# A minibinder against a CopY family regulator

The target was a CopY family transcriptional regulator from Acidobacteriota, possibly a single domain of it. Its binding site spanned helices, strands and loops, mixing nonpolar surface with hydroxyl groups and several basic side chains.

Target sequence: MKRFFHPFRSSSRQLGPLEQCLLEALWSRGSSTVRELLESGYGDLAYTTVMTTLDRLFKKNLLTRQAEGRAFRYSPRLTREALHREAAGDAFRQLLDASPAPELPLSYFVEILTERDAQLLDDLKHAVESKRRELRGKGKA

Starting binder, a helical protein of 78 residues: PSPRERERAELERIAREARELAEEAERNGKPSPGAAAWLQRAARRVEEIARAHDGLADDFEMDAAYDFTKLQRFLARQ

The predicted pose of the binder on its target:
């Protein structure tokens, strides 16, 4: 069985293609209403499709919204970078919480990186070294 | 009543029906019979109104986005 595609079930951050597309549009625009999106290049989509997609993103805590007249104006809650950081942190915390011993999730993480791309292992090594330098600097202060 | 007034009344009715169906689905843990067909018809009708009357569908969004999304969620679980 290959149901380990999402072993940690961080599904609140799983985005469908249209959800991803509209979130990218909002990052580019800063904010938008449904009508503005339809006018700006998504006019081939139905009104209710855009409406419900933005509502789903709002329910996933990826957008904020404010009433603007009788419509909602949606804005991204986080920058693209902050979202990626939050999602990675959530997934890793979930992994650590599911393990009886903290060192086991770390060994599984390294194993997964090795299976995907040896370059990722080098990237991890550099990130660890960089963080250790940072922590030593704080310890001396 | 003017065409715009009739369409606004229709959107208000659609919003009320969406709420009723969403509340019923929540109570029962599953969508009511016919909810999928209703949702398709309602979405088509809202689209027709939105294209015919600039700005009118904004009123519908404020009233109905939550309930439409909730119905879609229950239907996707089936």
């Amino acid at each position: 069985m290959k149901r380990f595609f999402h072993p940690f079930r961080s599904s609140s951050r799983q985005l469908g293609p249209l959800e991803q597309c509209l979130l990218e549009a909002l990052w580019s625009r800063g904010s938008s209403t449904v009508r503005e999106l339809l006018e700006s290049g998504y006019g081939d989509l139905a009104y209710t499709t855009v409406m419900t997609t933005l509502d789903r993103l709002f329910k996933k805590n990826l957008l904020t919204r404010q009433a603007e007249g009788r419509a909602f104006r949606y804005s991204p809650r986080l920058t693209r970078e902050a979202l990626h950081r939050e999602a990675a942190g959530d997934a890793f915390r979930q992994l650590l919480d599911a393990s009886p011993a903290p060192e086991l999730p770390l060994s599984y993480f390294v194993e997964i990186l090795t299976e995907r791309d040896a370059q990722l292992l080098d990237d991890l090594k550099h990130a660890v070294e960089s963080k250790r330098r940072e922590l030593r600097g704080k310890g001396k202060a | 009543p003017s065409p715009r007034e009739r369409e606004r009344a229709e959107l208000e009715r659609i919003a009320r029906e969406a709420r009723e169906l969403a509340e019923e689905a929540e109570r029962n843990g599953k969508p009511s019979p016919g909810a999928a067909a209703w949702l398709q018809r309602a979405a088509r009708r809202v689209e027709e109104i939105a294209r015919a009357h600039d700005g009118l569908a904004d009123d519908f969004e404020m009233d109905a986005a939550y309930d439409f999304t909730k119905l879609q969620r229950f239907l996707a679980r089936q």

The binder's second helix lay against target Ala46, Tyr47 and Thr48, while its third reached from target Arg35 and Arg70 across Met51 to Arg56. Each round altered the running best, initially the starting binder, and only improvements were carried forward. All structures, like every gain, loss or lack of change, were computed estimates rather than measurements.

## Round 1: methionine in place of Glu61

Glu61, in the binder's third helix, touched target Val34, Tyr47, Met51 and Phe72 and hydrogen-bonded to Tyr74. With methionine there, the design was predicted to bind more weakly, and it could not be placed reliably on the target. Methionine has similar reach but no carboxylate, suggesting that the polar tip mattered.

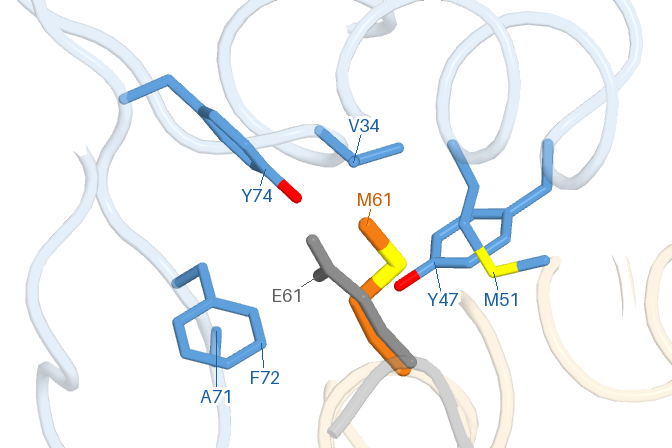
Methionine (orange) in place of binder Glu61 (gray), with target residues in blue, including Tyr47, Met51, Phe72 and Tyr74. These views use one predicted model apiece and draw its polar contacts as dashes; the text follows the consensus of the predictions, so the two can differ.

## Round 2: lysine in place of Ala43

In the second helix, binder Ala43 rested on target Thr48. Lysine left predicted binding essentially unchanged and was not kept. It only grazed Thr48, so this position probably lay at the rim, where a long chain could turn toward solvent.

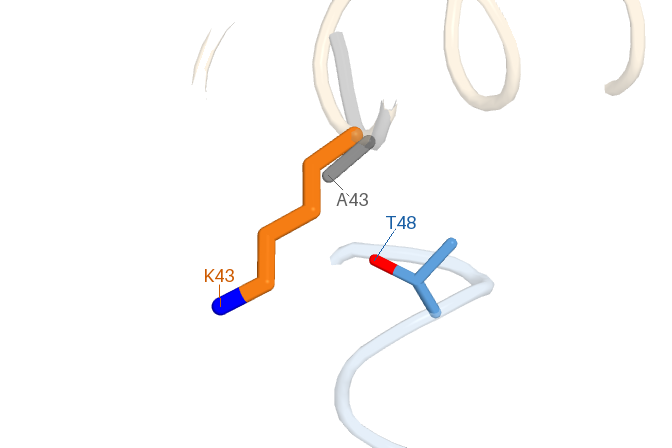
Lysine in place of binder Ala43, beside target Thr48.

## Round 3: isoleucine in place of Gly55

Gly55, in the loop before the binder's third helix, made glancing contact with target Arg35. Isoleucine gave a poorer predicted binder with no dependable placement. So faint a contact explains little, but a branched residue may have strained a turn that suited glycine.

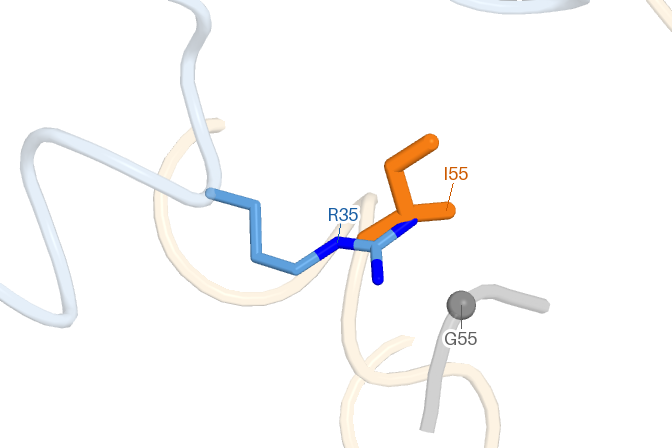
Isoleucine in place of binder Gly55, overlaid on the earlier pose near target Arg35.

## Round 4: phenylalanine in place of Glu47, tryptophan in place of Asp59

Two binder acids became aromatic. Glu47 had touched target Ala46 and hydrogen-bonded to the Tyr47 backbone, while Asp59 had formed a salt bridge with target Arg70. Predicted binding weakened, and the docking was uncertain. Neither ring could reproduce those polar interactions, so either replacement might have been responsible.

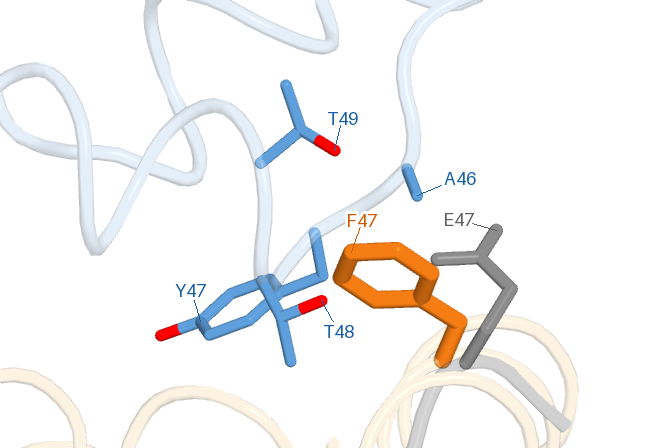
Phenylalanine in place of binder Glu47, overlaid on the earlier pose near target Ala46, Tyr47 and Thr48.

## Round 5: aspartate in place of Gly55, asparagine in place of Phe68

Binder Gly55 only brushed target Arg35, whereas binder Phe68 covered target Thr48, Met51 and Thr52. The double replacement was predicted to bind more weakly and yielded no trustworthy complex. Loss of aromatic packing was a plausible cause, though inseparable from the loop change.

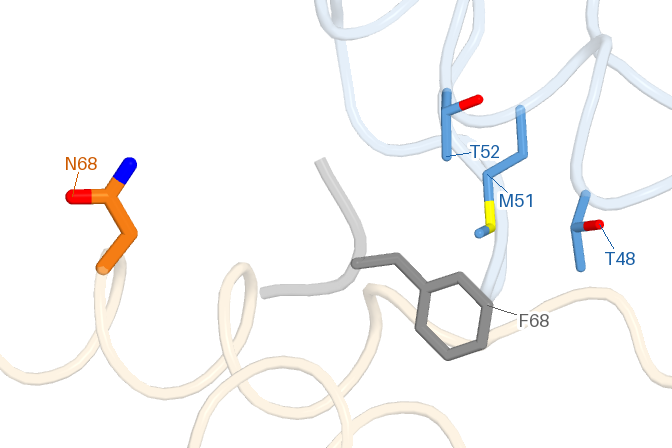
Asparagine in place of binder Phe68, overlaid on the earlier pose near target Thr48, Met51 and Thr52.

## Round 6: asparagine in place of Phe60, arginine in place of Glu61

Both binder residues touched target Met51, and Glu61 also held its hydrogen bond to target Tyr74. Replacing them produced a poorer predicted binder whose contacts could not be assigned. The lost ring, the reversed charge or both could account for this.

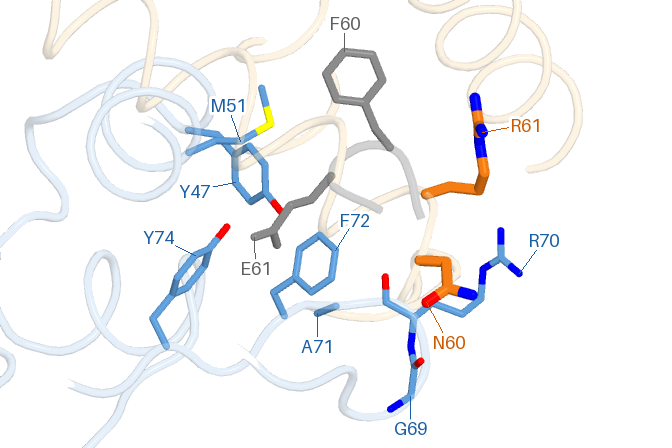
Asparagine and arginine in place of binder Phe60 and Glu61, overlaid on the earlier pose near target Met51, Phe72 and Tyr74.

## Round 7: serine in place of Gln72

Binder Gln72 hydrogen-bonded to target Thr52 and Arg56. The serine variant was predicted to bind more weakly and lacked a well-defined position. Although also polar, serine was probably too short to reach the same partners.

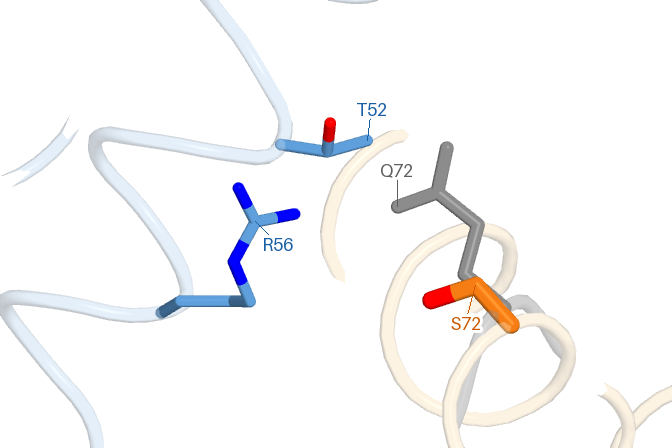
Serine in place of binder Gln72, overlaid on the earlier pose near target Thr52 and Arg56.

## Round 8: glutamate in place of Asp59

Early in the third helix, binder Asp59 lay against target Arg70 in a salt bridge. With glutamate, the design was predicted to bind far more tightly and became the running best. The bridge persisted, and the backbone of binder Asp58 gained a hydrogen bond to target Tyr47. The extra methylene may have let the helix settle more comfortably, although the contacts hardly explain so large a gain.

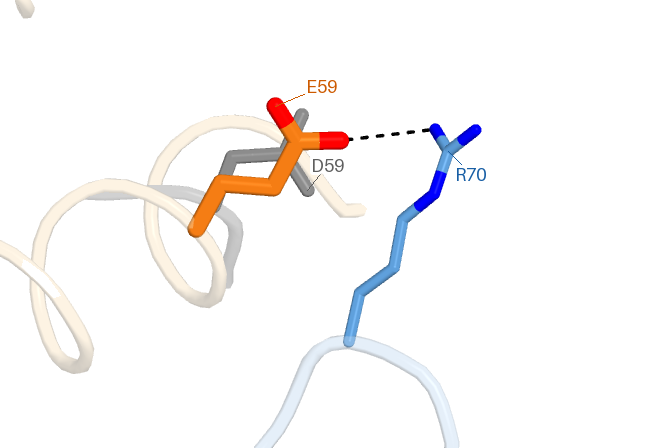
Glutamate in place of binder Asp59, beside target Arg70.

## Round 9: tyrosine in place of Arg8

Arg8, in the binder's first helix, sat near the likewise positive target Arg70. Tyrosine made a far poorer predicted binder, with no reliable docking. Removing a repulsion cannot explain that; perhaps the arginine supported the binder's own fold.

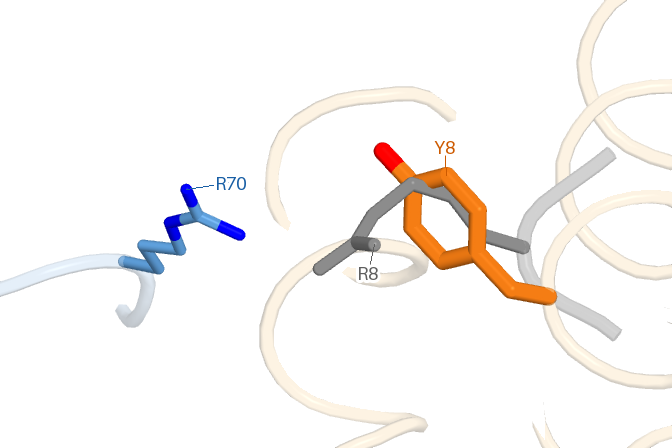
Tyrosine in place of binder Arg8, with target Arg70.

## Round 10: aspartate in place of Ala57

Binder Ala57 nestled against target Tyr47 and hydrogen-bonded to it through its own backbone. Predicted binding fell sharply with aspartate, leaving the complex ill-defined. A carboxylate was probably too large, or too costly to strip of water, so close to the ring.

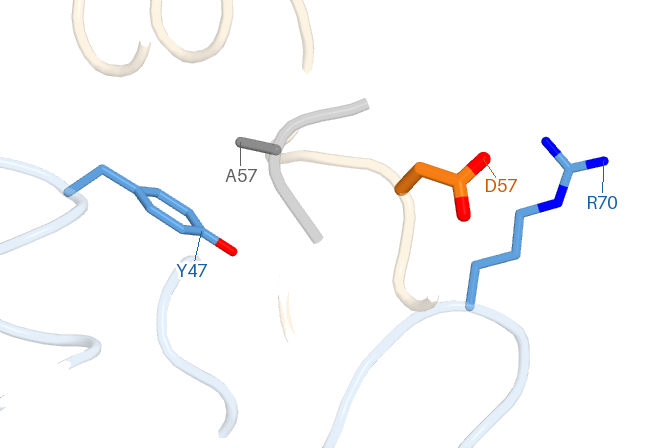
Aspartate in place of binder Ala57, overlaid on the earlier pose with target Tyr47 and Arg70.

## Round 11: arginine in place of Glu61

In the running best, binder Glu61 contacted target Met51, Phe72 and Tyr74, hydrogen-bonding to the last. With arginine as the sole replacement, the design was predicted to bind far more weakly and had no convincing placement. Together with the methionine result, this pointed to a need for a good hydrogen-bond acceptor.

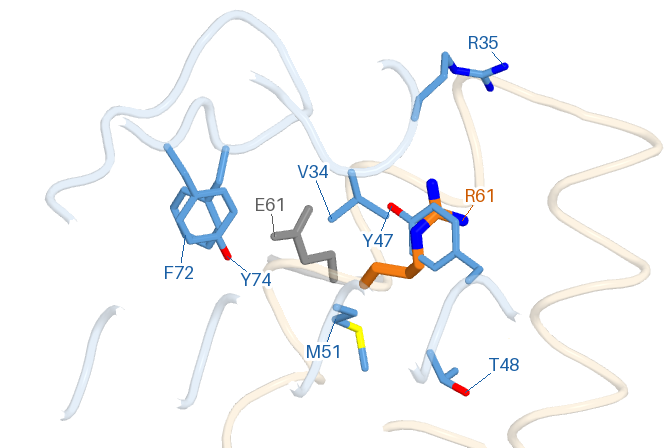
Arginine in place of binder Glu61, overlaid on the earlier pose near target Arg35, Met51, Phe72 and Tyr74.

## Round 12: glutamine in place of Glu59, glutamate in place of Phe68

Binder Glu59 paired with target Arg70, and binder Phe68 lay over target Thr48, Met51 and Thr52. Changing both gave a far poorer predicted binder of uncertain orientation. One replacement neutralized a salt-bridge partner and the other put charge on a packing surface; either could have been costly.

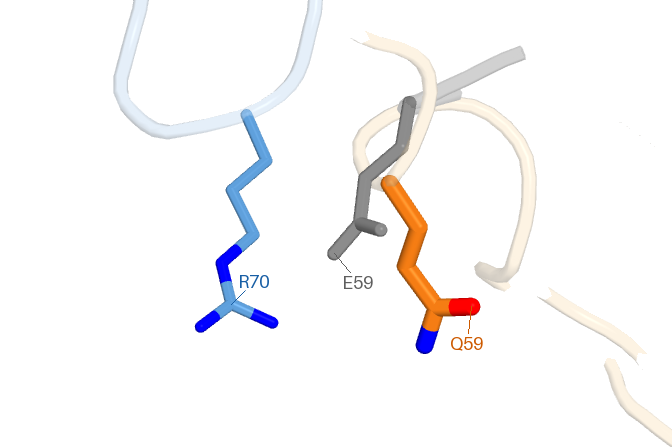
Glutamine in place of binder Glu59, overlaid on the earlier pose beside target Arg70.

## Round 13: histidine in place of Val46

Binder Val46 leaned on target Thr48. The histidine variant was predicted to bind more weakly. Its ring touched target Tyr47 as well as Thr48, but binder Ala57 lost its backbone hydrogen bond to Tyr47, and binder Asp54 approached the like-charged target Glu39. The added bulk seemed to displace its neighbors.

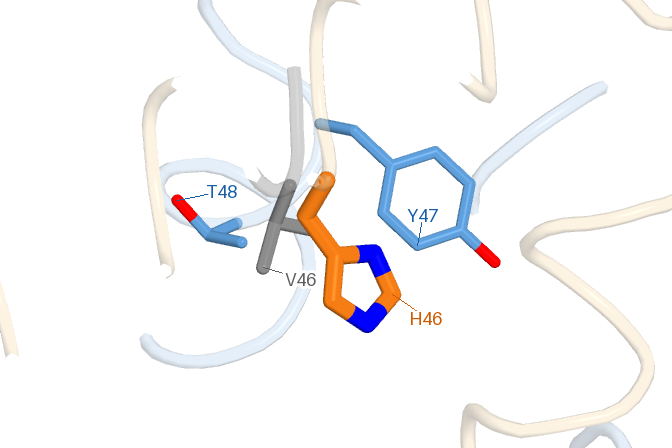
Histidine in place of binder Val46, beside target Tyr47 and Thr48.

## Round 14: arginine in place of Met62

Binder Met62 fitted against target Arg70, Ala71 and Phe72. Arginine yielded a far poorer predicted binder, for which no credible arrangement emerged. It probably spoiled a nonpolar fit while bringing positive charge close to Arg70.

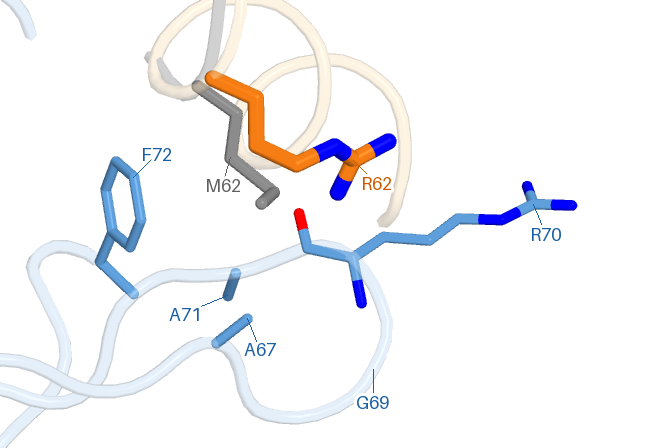
Arginine in place of binder Met62, overlaid on the earlier pose near target Ala67, Arg70, Ala71 and Phe72.

## Round 15: aspartate in place of Glu47

Binder Glu47 hydrogen-bonded to the backbone of target Tyr47. Shortening it to aspartate gave a better predicted binder, which became the running best. Asp47 kept that bond, touched target Ala46, and added hydrogen bonds to both the backbone and side chain of target Thr48. The shorter acid apparently capped the start of the target helix, outweighing contacts that binder Phe68 and Gln72 lost with target Thr52.

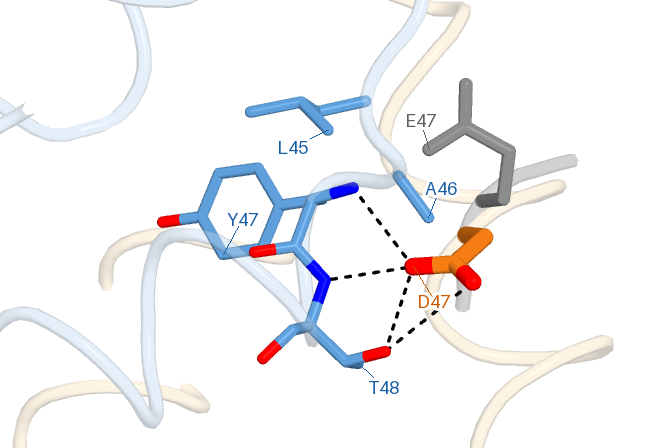
Aspartate in place of binder Glu47, beside target Ala46, Tyr47 and Thr48.

## Round 16: glutamate in place of both Asp47 and Ala57

Binder Asp47 bonded to target Tyr47 and Thr48, and binder Ala57 sat against that same tyrosine. With two glutamates, the design was predicted to bind far more weakly, and its placement was doubtful. Reversing the previous gain probably contributed, as may an acid at position 57, where aspartate had already fared badly.

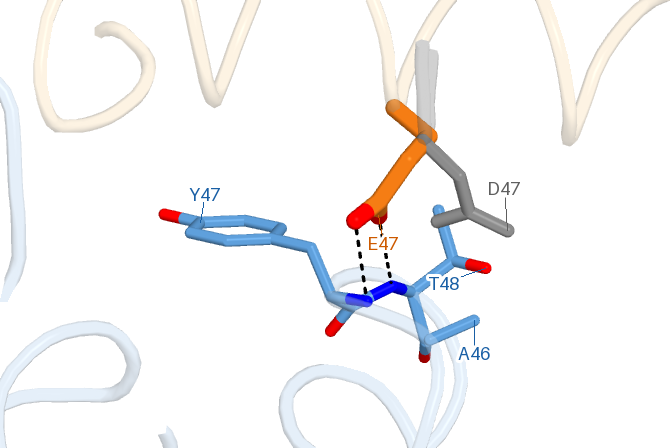
Glutamate in place of binder Asp47, with target Ala46, Tyr47 and Thr48.

## Round 17: leucine in place of Ala64, glycine in place of Tyr66

In the third helix, binder Ala64 had no consistent target contact, while binder Tyr66 rested on target Lys59. The variant was predicted to bind more tightly, and both replacements entered the running best. Leu64 reached target Met51, whereas Gly66 merely skimmed target Asp55 and Lys59. Binder Glu61 and Met62 gained hydrogen bonds to the target backbone at Phe72 and Arg70, respectively, while binder Ala50 and Ala57 lost backbone bonds to the target. Added nonpolar packing was a plausible benefit, but neither replacement was tested alone.

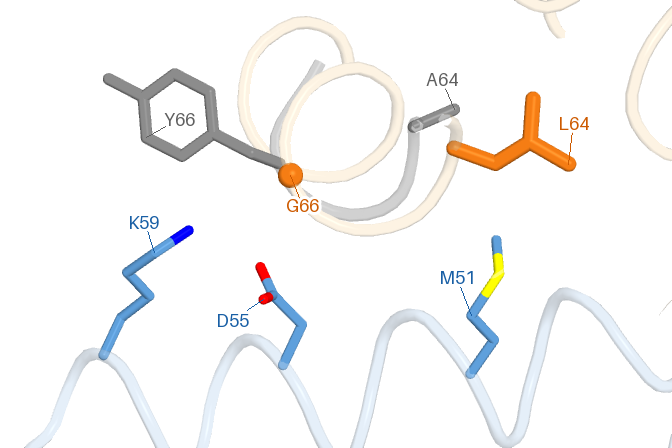
Leucine and glycine in place of binder Ala64 and Tyr66, with target Met51, Asp55 and Lys59.

## Round 18: lysine in place of Leu64

Binder Leu64 lay against target Met51. Lysine there made a far poorer predicted binder. It found no lasting partner, binder Glu61 lost its bond to the target Phe72 backbone, and binder Arg4 and Arg8 came near target Arg70. A charged chain seemed ill-suited to covering methionine.

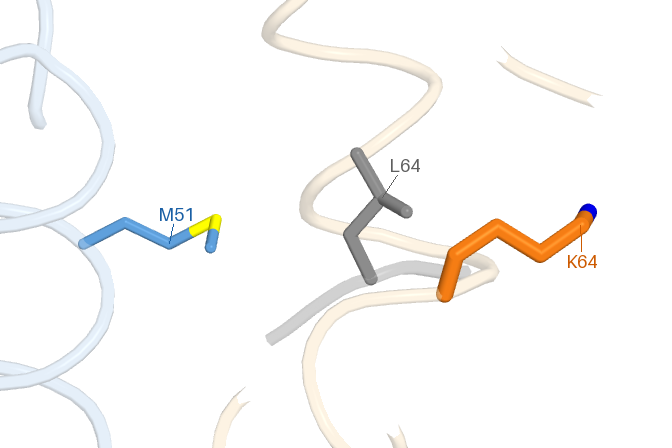
Lysine in place of binder Leu64, with target Met51.

## The resulting design

The best design overall came from round 17. It carried Asp47, Glu59, Leu64 and Gly66 and was predicted to bind far more tightly than the start, with a confidently modelled interface.

Final sequence: PSPRERERAELERIAREARELAEEAERNGKPSPGAAAWLQRAARRVDEIARAHDGLADEFEMDLAGDFTKLQRFLARQ

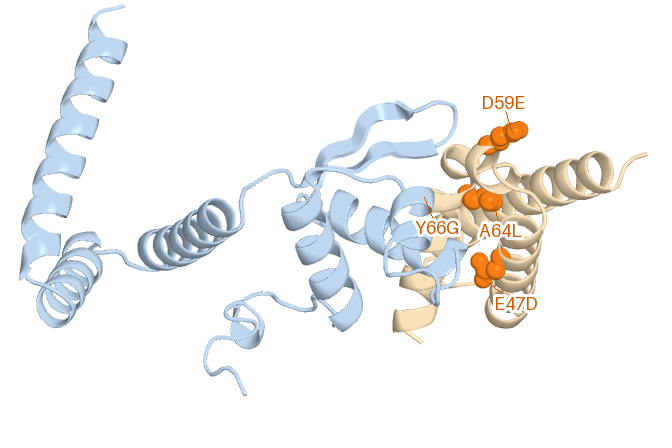
The whole final complex, with the target pale blue, the binder pale orange and side chains that differ from the start as orange spheres.

## What this target wants from a binder

The predictions favored acids of particular lengths. Aspartate suited binder position 47, against the target backbone at Tyr47 and Thr48. Glutamate suited position 61, where it ended up bonded to target Tyr47 and the Phe72 backbone. Glutamate was also preferred at 59, although in the final model binder Asp63 supplied the salt bridge to target Arg70, while binder Asp54 and Asp58 paired with target Arg35.

Nonpolar side chains were favored alongside these acids: binder Leu64 and Phe68 over target Met51, and binder Met62 against target Ala71 and Phe72. The evidence for Phe68 came only from paired replacements. The models also preferred a long polar chain at binder position 72, and compact residues at 46, 55 and 57.

The predictions argued against positive charge at binder positions 61, 62 and 64, acids at 57, and tyrosine at 8. Acidity alone was not enough for this basic site: carboxylates appeared to help where they could reach a specific partner.